# Tuning an antibody Fv against PF1875

The target is the putative type 4B encapsulin shell protein PF1875 from Pyrococcus furiosus.

Target sequence (residues cited without a prefix): MENNNIMSQVKEIIEAAIKELEDDGFEPDIILAGPIFIRYLPEDVRLKVYEIEELGSDAIIADSKYLGQIKKAAKRISIDPLLQEKEWEKIIEEIPTQE

Starting Fv (heavy chain H: and light chain L:, each numbered sequentially): VH: QVQLVQSGAEVKKPGASVKVSCKASGYTSTSYFTNWMRQAPGQGLEWMGWIYTLISVTTYADKFQGRVTFTLDTSISTAYMELSRLRSDDTAVYYCARGPFTANPSSIGKIIWGQGTLVTVSS VL: DVVMTQSPLSLPVTLGQPASISCRSSQSLYDDAYGNALHWYLQKPGQSPQLLIYLASNRASGVPDRFSGSGSGTDFTLKISRVEAEDVGVYYCMQGLEDPKTFGQGTKLEIK

Folding the sequences together gives this model.
């Protein structure tokens, strides 16, 4: 029950991010998501989902045609506010390279 | 230490194809952009496109659209660039360059380049 | 396509003296999230290009502090405060804002 309530909130956040991107003229088609975020991802998400460990509780909704460009064709979202009252460390971090 | 090692020099005839490999050693992450560039003898750098390794999404520069293909073999950490219908003006050193997936501008500073692969197209 | 124009194309410099390279883009490289998407590379003789400066003014790891970048919008400058023998090579500016990514023609720096 609590998981389903969070999934419903996550669905609303995803739909809002999609709309913002569409209003800016983009066509979002993917979600790049951390493993914690994926636990709460609704089963009926229509975008292609890819896991990136470094994102943790965050996800990035994006238009894949623009992934290599610095344009704002992507929107970062997090489930941390939904899981806890206290703000989690917000991570937009450098993706580590292995040595 | 992370390195990109490219395949060796090739000599081709006009109309043939060439496939250049770019193997990452020292890391195994799958969330990188692999860019391809070339440099004709005595000339500047020219960007050919990129592939995002996690999802195999590609972009090709218009000049190469229809002649170039980027592929991956993630099991051996290797990216490939294949250029078909070669012409003499495709003679160049071909480079791969990898940067991490960047949601943070400072990650741009971590791009690394391969050593280059000379492709000579002559009849 | 965004056209990148460098000047000078040839730059003979006396050892120990400053050097300055200009790069101009055909459109603004400014993005309100990331700043100016202008990068500088050095290609030393016989080597692949190496990143010097990213986002107009940030030095890449291991780059000496005698290298600095400045500028915004369409006009950018790379400066070397004291040229050393190891600085010989061809310098390229590159825009990373839009595809296709495009390079300037290069500036060949030589010790005279």
């Amino acid at each position: 029950m609590e998981n389903n309530n969070i999934m419903s909130q996550v669905k609303e956040i995803i739909e809002a991010a999609i709309k913002e991107l569409e209003d800016d003229g983009f066509e979002p088609d993917i979600i790049l998501a951390g493993p914690i975020f994926i636990r709460y991802l609704p089963e009926d998400v229509r975008l292609k989902v890819y896991e990136i460990e470094e994102l943790g509780s965050d996800a990035i909704i994006a238009d894949s045609k623009y992934l290599g460009q610095i344009k704002k064709a992507a929107k970062r979202i997090s489930i941390d506010p939904l899981l806890q009252e206290k703000e989690w460390e917000k991570i937009i971090e450098e993706i580590p390279t292995q040595e | 230490q992370v390195q990109l090692v490219q395949s060796g020099a090739e000599v081709k005839k006009p109309g043939a194809s060439v496939k250049v490999s770019c193997k990452a050693s020292g890391y195994t992450s799958t969330s990188y952009f692999t860019n391809w560039m070339r440099q004709a003898p005595g000339q500047g750098l020219e960007w050919m496109g990129w592939i995002y390794t996690l999802i195999s999404v590609t972009t090709y520069a218009d000049k190469f659209q229809g002649r170039v293909t980027f592929t991956l073999d993630t099991s051996i950490s290797t990216a490939y660039m294949e250029l078909s219908r070669l012409r003499s003006d495709d003679t160049a050193v071909y480079y791969c360059a990898r940067g991490p997936f960047t949601a943070n501008p400072s990650s741009i500073g971590k791009i690394i380049w391969g050593q280059g692969t000379l492709v000579t197209v002559s009849s | 396509d965004v056209v990148m124009t460098q000047s000078p194309l040839s730059l003979p410099v006396t050892l120990g003296q400053p050097a300055s390279i200009s790069c101009r883009s055909s459109q603004s490289l400014y993005d309100d999230a990331y700043g100016n998407a202008l990068h500088w590379y050095l290609q030393k003789p016989g080597q692949s290009p190496q990143l010097l400066i990213y986002l107009a003014s940030n030095r890449a790891s291991g780059v000496p502090d005698r290298f600095s970048g400045s500028g915004s919008g369409t006009d950018f400058t790379l400066k070397i405060s004291r040229v050393e023998a190891e600085d010989v090579g061809v310098y390229y500016c590159m825009q990373g804002l839009e595809d296709p990514k495009t390079f300037g023609q290069g500036t060949k720096l030589e010790i005279k």

Every structure and binding outcome here is predicted by computation, and none has been measured.

## Round 1: H:Phe101Ile/H:Ala103Thr/L:Gly96Met

The starting Fv cannot be placed reliably on the target, so its contacts are unknown. What happens if CDR-H3 trades a ring and a methyl group for branched side chains while CDR-L3 gains a methionine?

Result: Predicted binding is weaker, and the starting design remains the parent. The variant has no dependable placement either, so contacts cannot explain the drop.

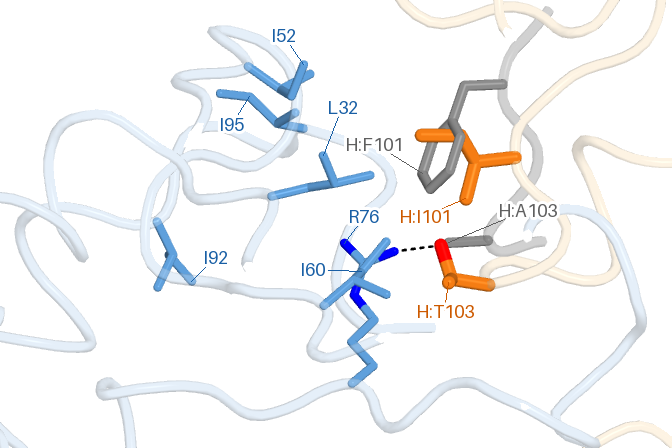
H:Phe101Ile/H:Ala103Thr, with old side chains in gray, new ones in orange, and target residues including Leu32, Ile52 and Ile60 in blue. Throughout, dashed lines are the polar contacts of just the one model drawn; the description keeps to bonds found in a majority of the models.

## Round 2: H:Ser107Asn

Does replacing a small hydroxyl with an amide matter at this CDR-H3 position, which has no known partner?

Result: The score is essentially unchanged, and the parent stays. How the Fv would bind is still unresolved.

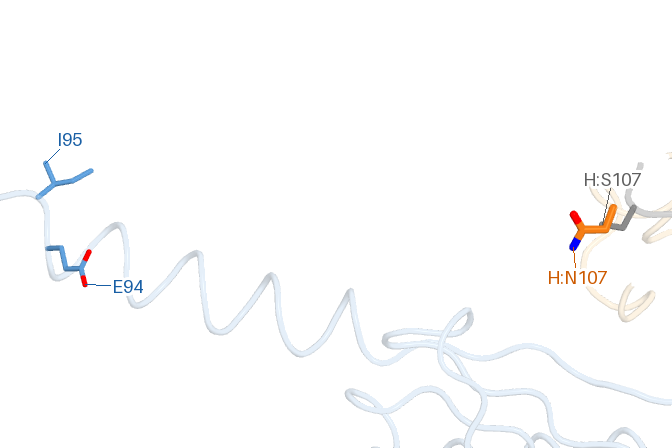
H:Ser107Asn with target Glu94 and Ile95.

## Round 3: H:Thr28Ser/H:Lys110Tyr

With the parent's contacts still unknown, what comes of trimming a methyl group in CDR-H1 and exchanging a CDR-H3 positive charge for an aromatic ring?

Result: Predicted binding holds about level. No trustworthy interface emerges, and neither mutation is kept.

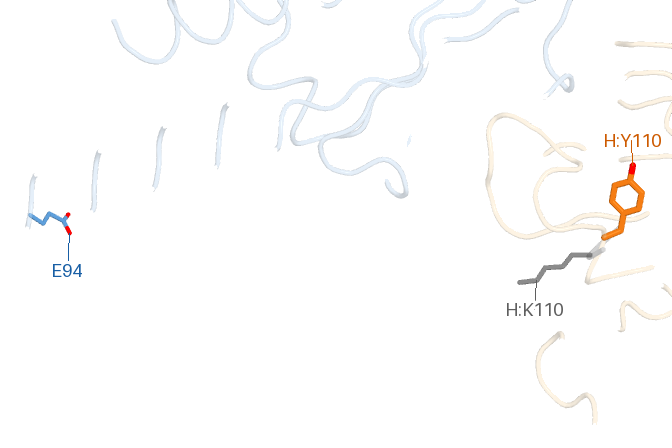
H:Lys110Tyr with target Glu94.

## Round 4: H:Ala103Leu/H:Ile108Gly/H:Lys110Tyr

None of these CDR-H3 residues has an established contact. How does the loop fare with more bulk at H:103, no side chain at H:108 and tyrosine again at H:110?

Result: The variant is inferior by the score and is dropped. Glycine may loosen the loop, but with three mutations and an uncertain placement, that is only a guess.

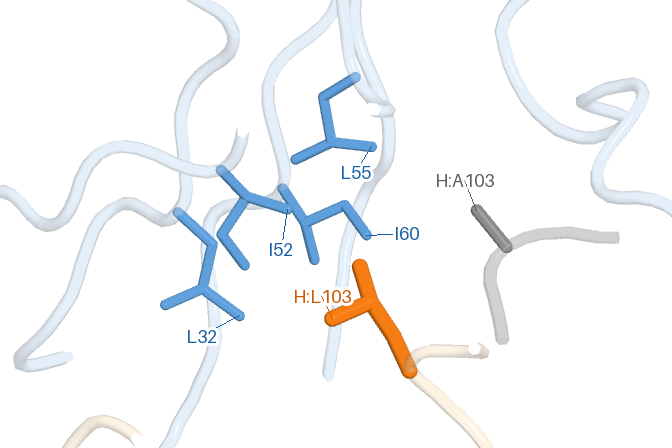
H:Ala103Leu, with the old binder overlaid on the new pose, and target Leu32, Ile52, Leu55 and Ile60.

## Round 5: H:Ala103Ile/L:Ala33Glu

What if two alanines with no known partners become a branched hydrophobic residue in CDR-H3 and an acidic one in CDR-L1?

Result: The modelled interface improves, and this design becomes the parent. The Fv now has a credible position on the target, with H:Ile103 resting against Ile60 in a target strand. L:Glu33 makes no consistent contact.

Burying nonpolar surface at H:103 is a plausible reason. However, neither mutation is tested alone, and the similar leucine was part of a losing combination in round 4.

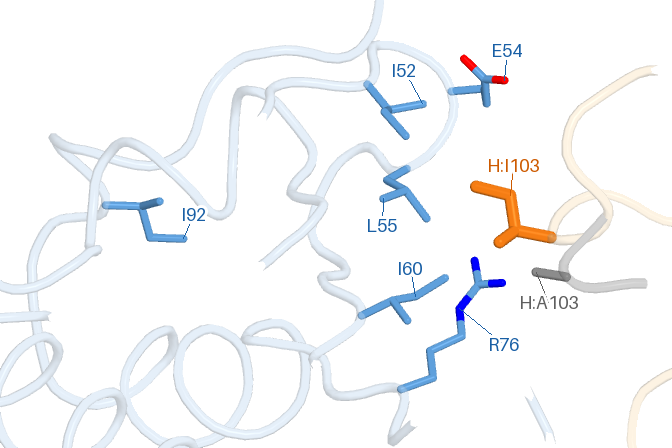
H:Ala103Ile with target residues including Ile52, Leu55, Ile60 and Arg76.

## Round 6: H:Trp50Lys

H:Trp50 in CDR-H2 lies against the target loop at Leu67 and Gly68. What does a flexible, charged lysine do in its place?

Result: By the model, binding is about as likely as before, so tryptophan stays. The lysine hydrogen-bonds to the Leu67 backbone, and the Fv shifts. H:Tyr52 moves from Leu67 to Leu32, H:Ser31 meets Ile52 and H:Ile103 reaches Ile70, while H:Leu54 leaves Tyr50 and H:Phe101 leaves Ile52. The gains and losses appear to cancel.

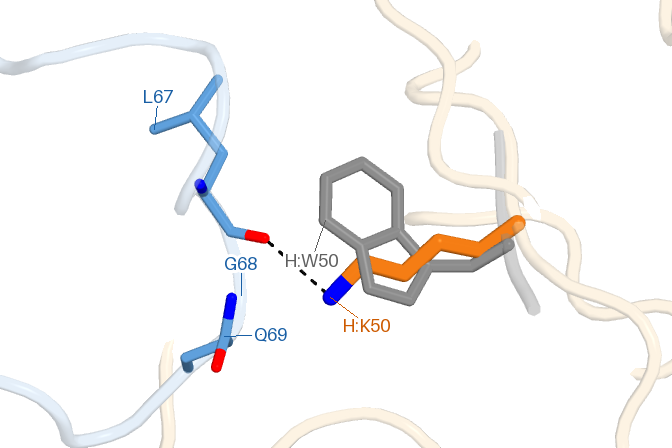
H:Trp50Lys with target Leu67, Gly68 and Gln69.

## Round 7: L:Asp31Glu

L:Asp31 in CDR-L1 only grazes target Lys71. Does the same charge on a longer side chain change anything?

Result: The score hardly moves, and the parent is retained. Glutamate leans on Ile70 rather than pairing with the lysine. Elsewhere, H:Ser31 meets Ile52 and hydrogen-bonds to Glu54, H:Tyr52 reaches Leu32, and H:Phe101 loses Ile52. Added contacts do not necessarily mean stronger predicted binding.

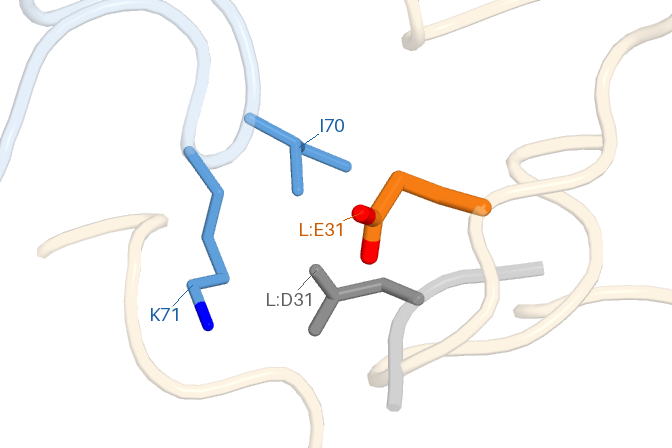
L:Asp31Glu with target Ile70 and Lys71.

## Round 8: H:Phe101Leu

H:Phe101 in CDR-H3 sits among the target's hydrophobic Leu32, Ile52, Ile60 and Leu67. How does a smaller leucine compare?

Result: Predicted binding is much the same, and the mutation is not adopted. Leucine touches Glu54 instead, and H:Leu54 loses Tyr50. Meanwhile H:Tyr52 picks up Leu32 and Ile52, and H:Ser31 also meets Ile52, so other residues may be compensating for the missing ring.

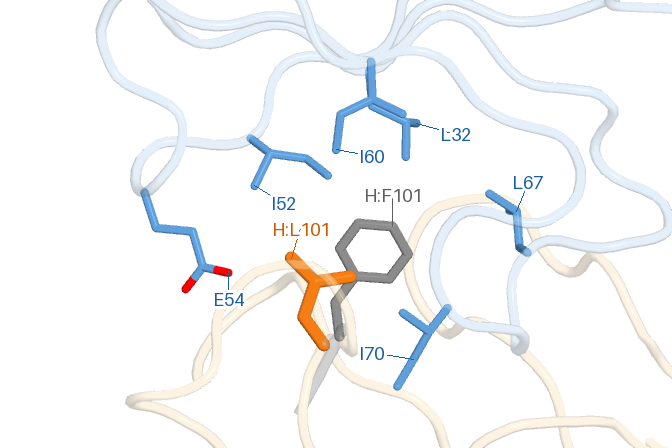
H:Phe101Leu with target residues including Leu32, Ile52, Glu54 and Leu67.

## Round 9: H:Ile55Tyr/H:Thr102Val

H:Ile55 in CDR-H2 rests on target Tyr50, while H:Thr102 in CDR-H3 has no regular partner. What follows from a larger ring at the first site and a nonpolar side chain at the second?

Result: The modelled interface deteriorates, and the parent stands. The Fv can no longer be placed with confidence. Tyrosine may crowd the strand around Tyr50, although the valine could also be responsible.

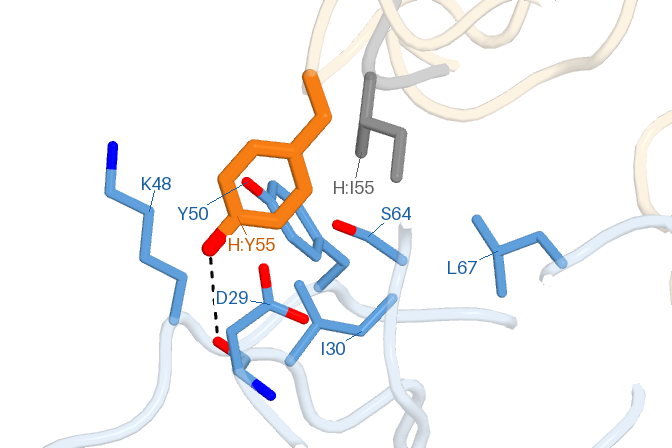
H:Ile55Tyr with target residues including Ile30, Tyr50 and Leu67.

## Round 10: H:Val57Ile/L:Glu33Asp

H:Val57 in CDR-H2 touches target Ser64, and L:Glu33 in CDR-L1 has no lasting contact. What is the effect of adding a carbon to the former and taking one from the latter?

Result: The pair is predicted to diminish binding and is discarded. Though chemically conservative, it leaves no reliable binding geometry, so contacts cannot show which mutation is responsible.

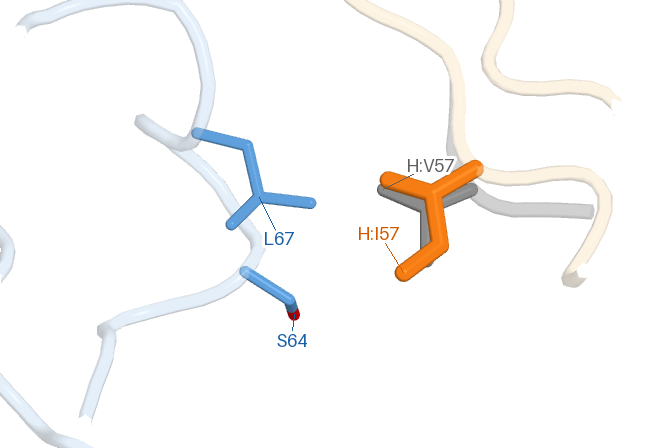
H:Val57Ile with target Ser64 and Leu67.

## Round 11: H:Phe101Leu/H:Thr102Pro/L:Tyr34Phe

In CDR-H3, H:Phe101 contacts Leu32, Ile52, Ile60 and Leu67, while H:Thr102 has no stable partner. L:Tyr34 in CDR-L1 just brushes Arg76. How does the leucine behave alongside a neighboring proline and the loss of the tyrosine hydroxyl?

Result: Predicted binding is far stronger, and all three mutations enter the parent. H:Leu101 contacts Leu32, and L:Phe34 settles against Ile70. H:Pro102 finds no steady partner, and H:Ile103 gives up Ile60.

Since the leucine alone was neutral, the gain probably depends on one or both of its companions. Proline may stiffen CDR-H3 in a useful shape, and phenylalanine may suit nonpolar Ile70 better than tyrosine does.

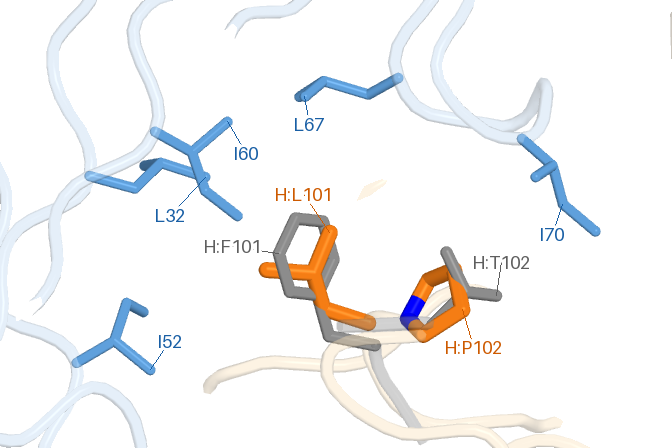
H:Phe101Leu/H:Thr102Pro with target Leu32, Ile52, Ile60, Leu67 and Ile70.

## Round 12: H:Ile103Tyr/H:Asn104Glu/L:Asp99Gln

In CDR-H3, H:Ile103 touches Leu55 and makes a backbone hydrogen bond to Arg76, which H:Asn104 only skims. L:Asp99 in CDR-L3 lies against Gln69 and bonds to it through its own backbone. What do a ring, an acid and an amide do at these respective sites?

Result: This variant is less likely to bind, by the model, and is set aside. Both backbone bonds survive. H:Tyr103 spans Ile52, Glu54 and Leu55, while H:Glu104 has no persistent contact. L:Gln99 adds contact with Tyr66 and a hydrogen bond to the Lys65 backbone.

H:Trp50 gains Lys65 and Tyr66, and H:Pro102 gains Leu67, but H:Leu54 loses Tyr50 and H:Leu101 loses Leu32. Those hydrophobic strand contacts may be worth more here than the new ones.

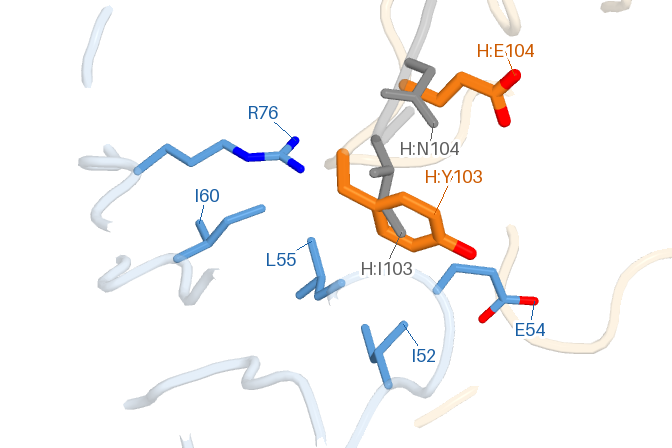
H:Ile103Tyr/H:Asn104Glu with target Ile52, Glu54, Leu55, Ile60 and Arg76.

## Round 13: H:Ile103Ser/L:Asp31Ser/L:Asp99Leu

H:Ile103 engages Leu55 and Arg76, L:Asp31 lies against Ile70 and Lys71, and L:Asp99 holds Gln69. What happens with small serines in CDR-H3 and CDR-L1 and a leucine in CDR-L3?

Result: The design is far inferior by the score, and the parent is kept. No reliable placement remains. Losing a hydrophobic side chain and two negative charges, one near Lys71, could explain this, but their shares cannot be separated.

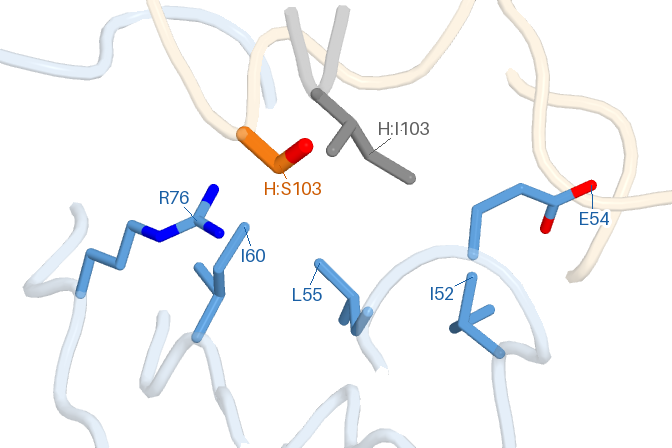
H:Ile103Ser with target Ile52, Glu54, Leu55, Ile60 and Arg76.

## Round 14: H:Ile108Phe

H:Ile108 in CDR-H3 makes no sustained contact with the target. Does an aromatic ring behave differently?

Result: The mutation is predicted to boost binding and is carried forward. H:Phe108 meets Ile70, so the longer side chain probably covers nonpolar surface that isoleucine could not reach.

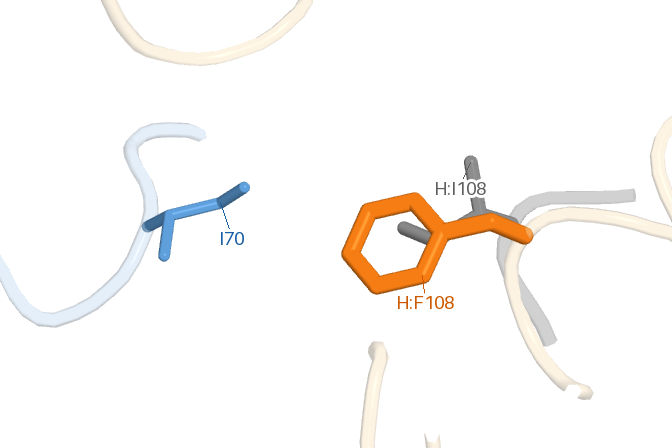
H:Ile108Phe with target Ile70.

## The design with H:Phe101Leu/H:Thr102Pro/H:Ala103Ile/H:Ile108Phe/L:Ala33Glu/L:Tyr34Phe

The best design combines rounds 5, 11 and 14. It is far superior to the start by the score, though its predicted interface carries only moderate confidence.

Final Fv: VH: QVQLVQSGAEVKKPGASVKVSCKASGYTSTSYFTNWMRQAPGQGLEWMGWIYTLISVTTYADKFQGRVTFTLDTSISTAYMELSRLRSDDTAVYYCARGPLPINPSSFGKIIWGQGTLVTVSS VL: DVVMTQSPLSLPVTLGQPASISCRSSQSLYDDEFGNALHWYLQKPGQSPQLLIYLASNRASGVPDRFSGSGSGTDFTLKISRVEAEDVGVYYCMQGLEDPKTFGQGTKLEIK

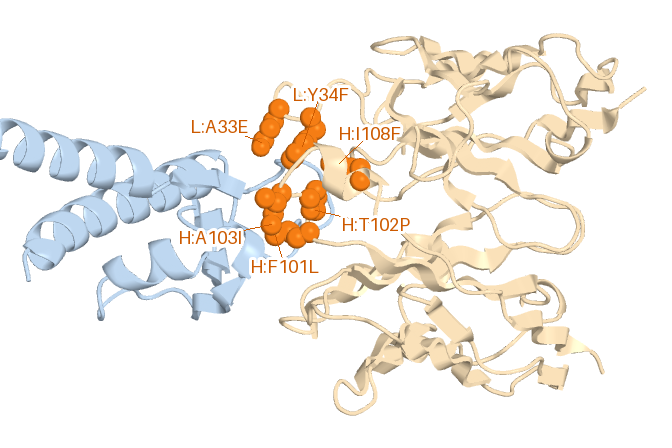
The final complex, with the target in pale blue, the binder in pale orange and side chains that differ from the start as orange spheres.

## What this target wants from a binder

The predictions favor hydrophobic cover for the target's Leu67 to Ile70 loop. H:Phe108, L:Phe34 and L:Leu97 gather around Ile70, with the ring at H:108 the only gain traced to a single mutation. Aromatic H:Phe33, H:Trp50 and H:Tyr52 cover Leu67, although lysine is tolerated at H:50.

Aliphatic side chains suit the modelled strands and helix. H:Leu54 and H:Ile55 meet Tyr50, H:Leu101 meets Leu32, and H:Ile103, following the proline, meets Glu54 and Leu55.

Polar contacts complete the model. Acidic L:Asp32 and L:Glu33 form salt bridges with Lys71 and Arg76, respectively. The backbones of H:Ile103, L:Leu97 and L:Asp99 hydrogen-bond to Arg76, Ile70 and Gln69, and L:Lys101 bonds to the Gly68 backbone.

The warnings all come from combined mutations, so they are tentative. The predictions disfavor extra bulk at H:55 or H:57, serine or tyrosine at H:103, glycine at H:108, and removing the acids at L:31 and L:99.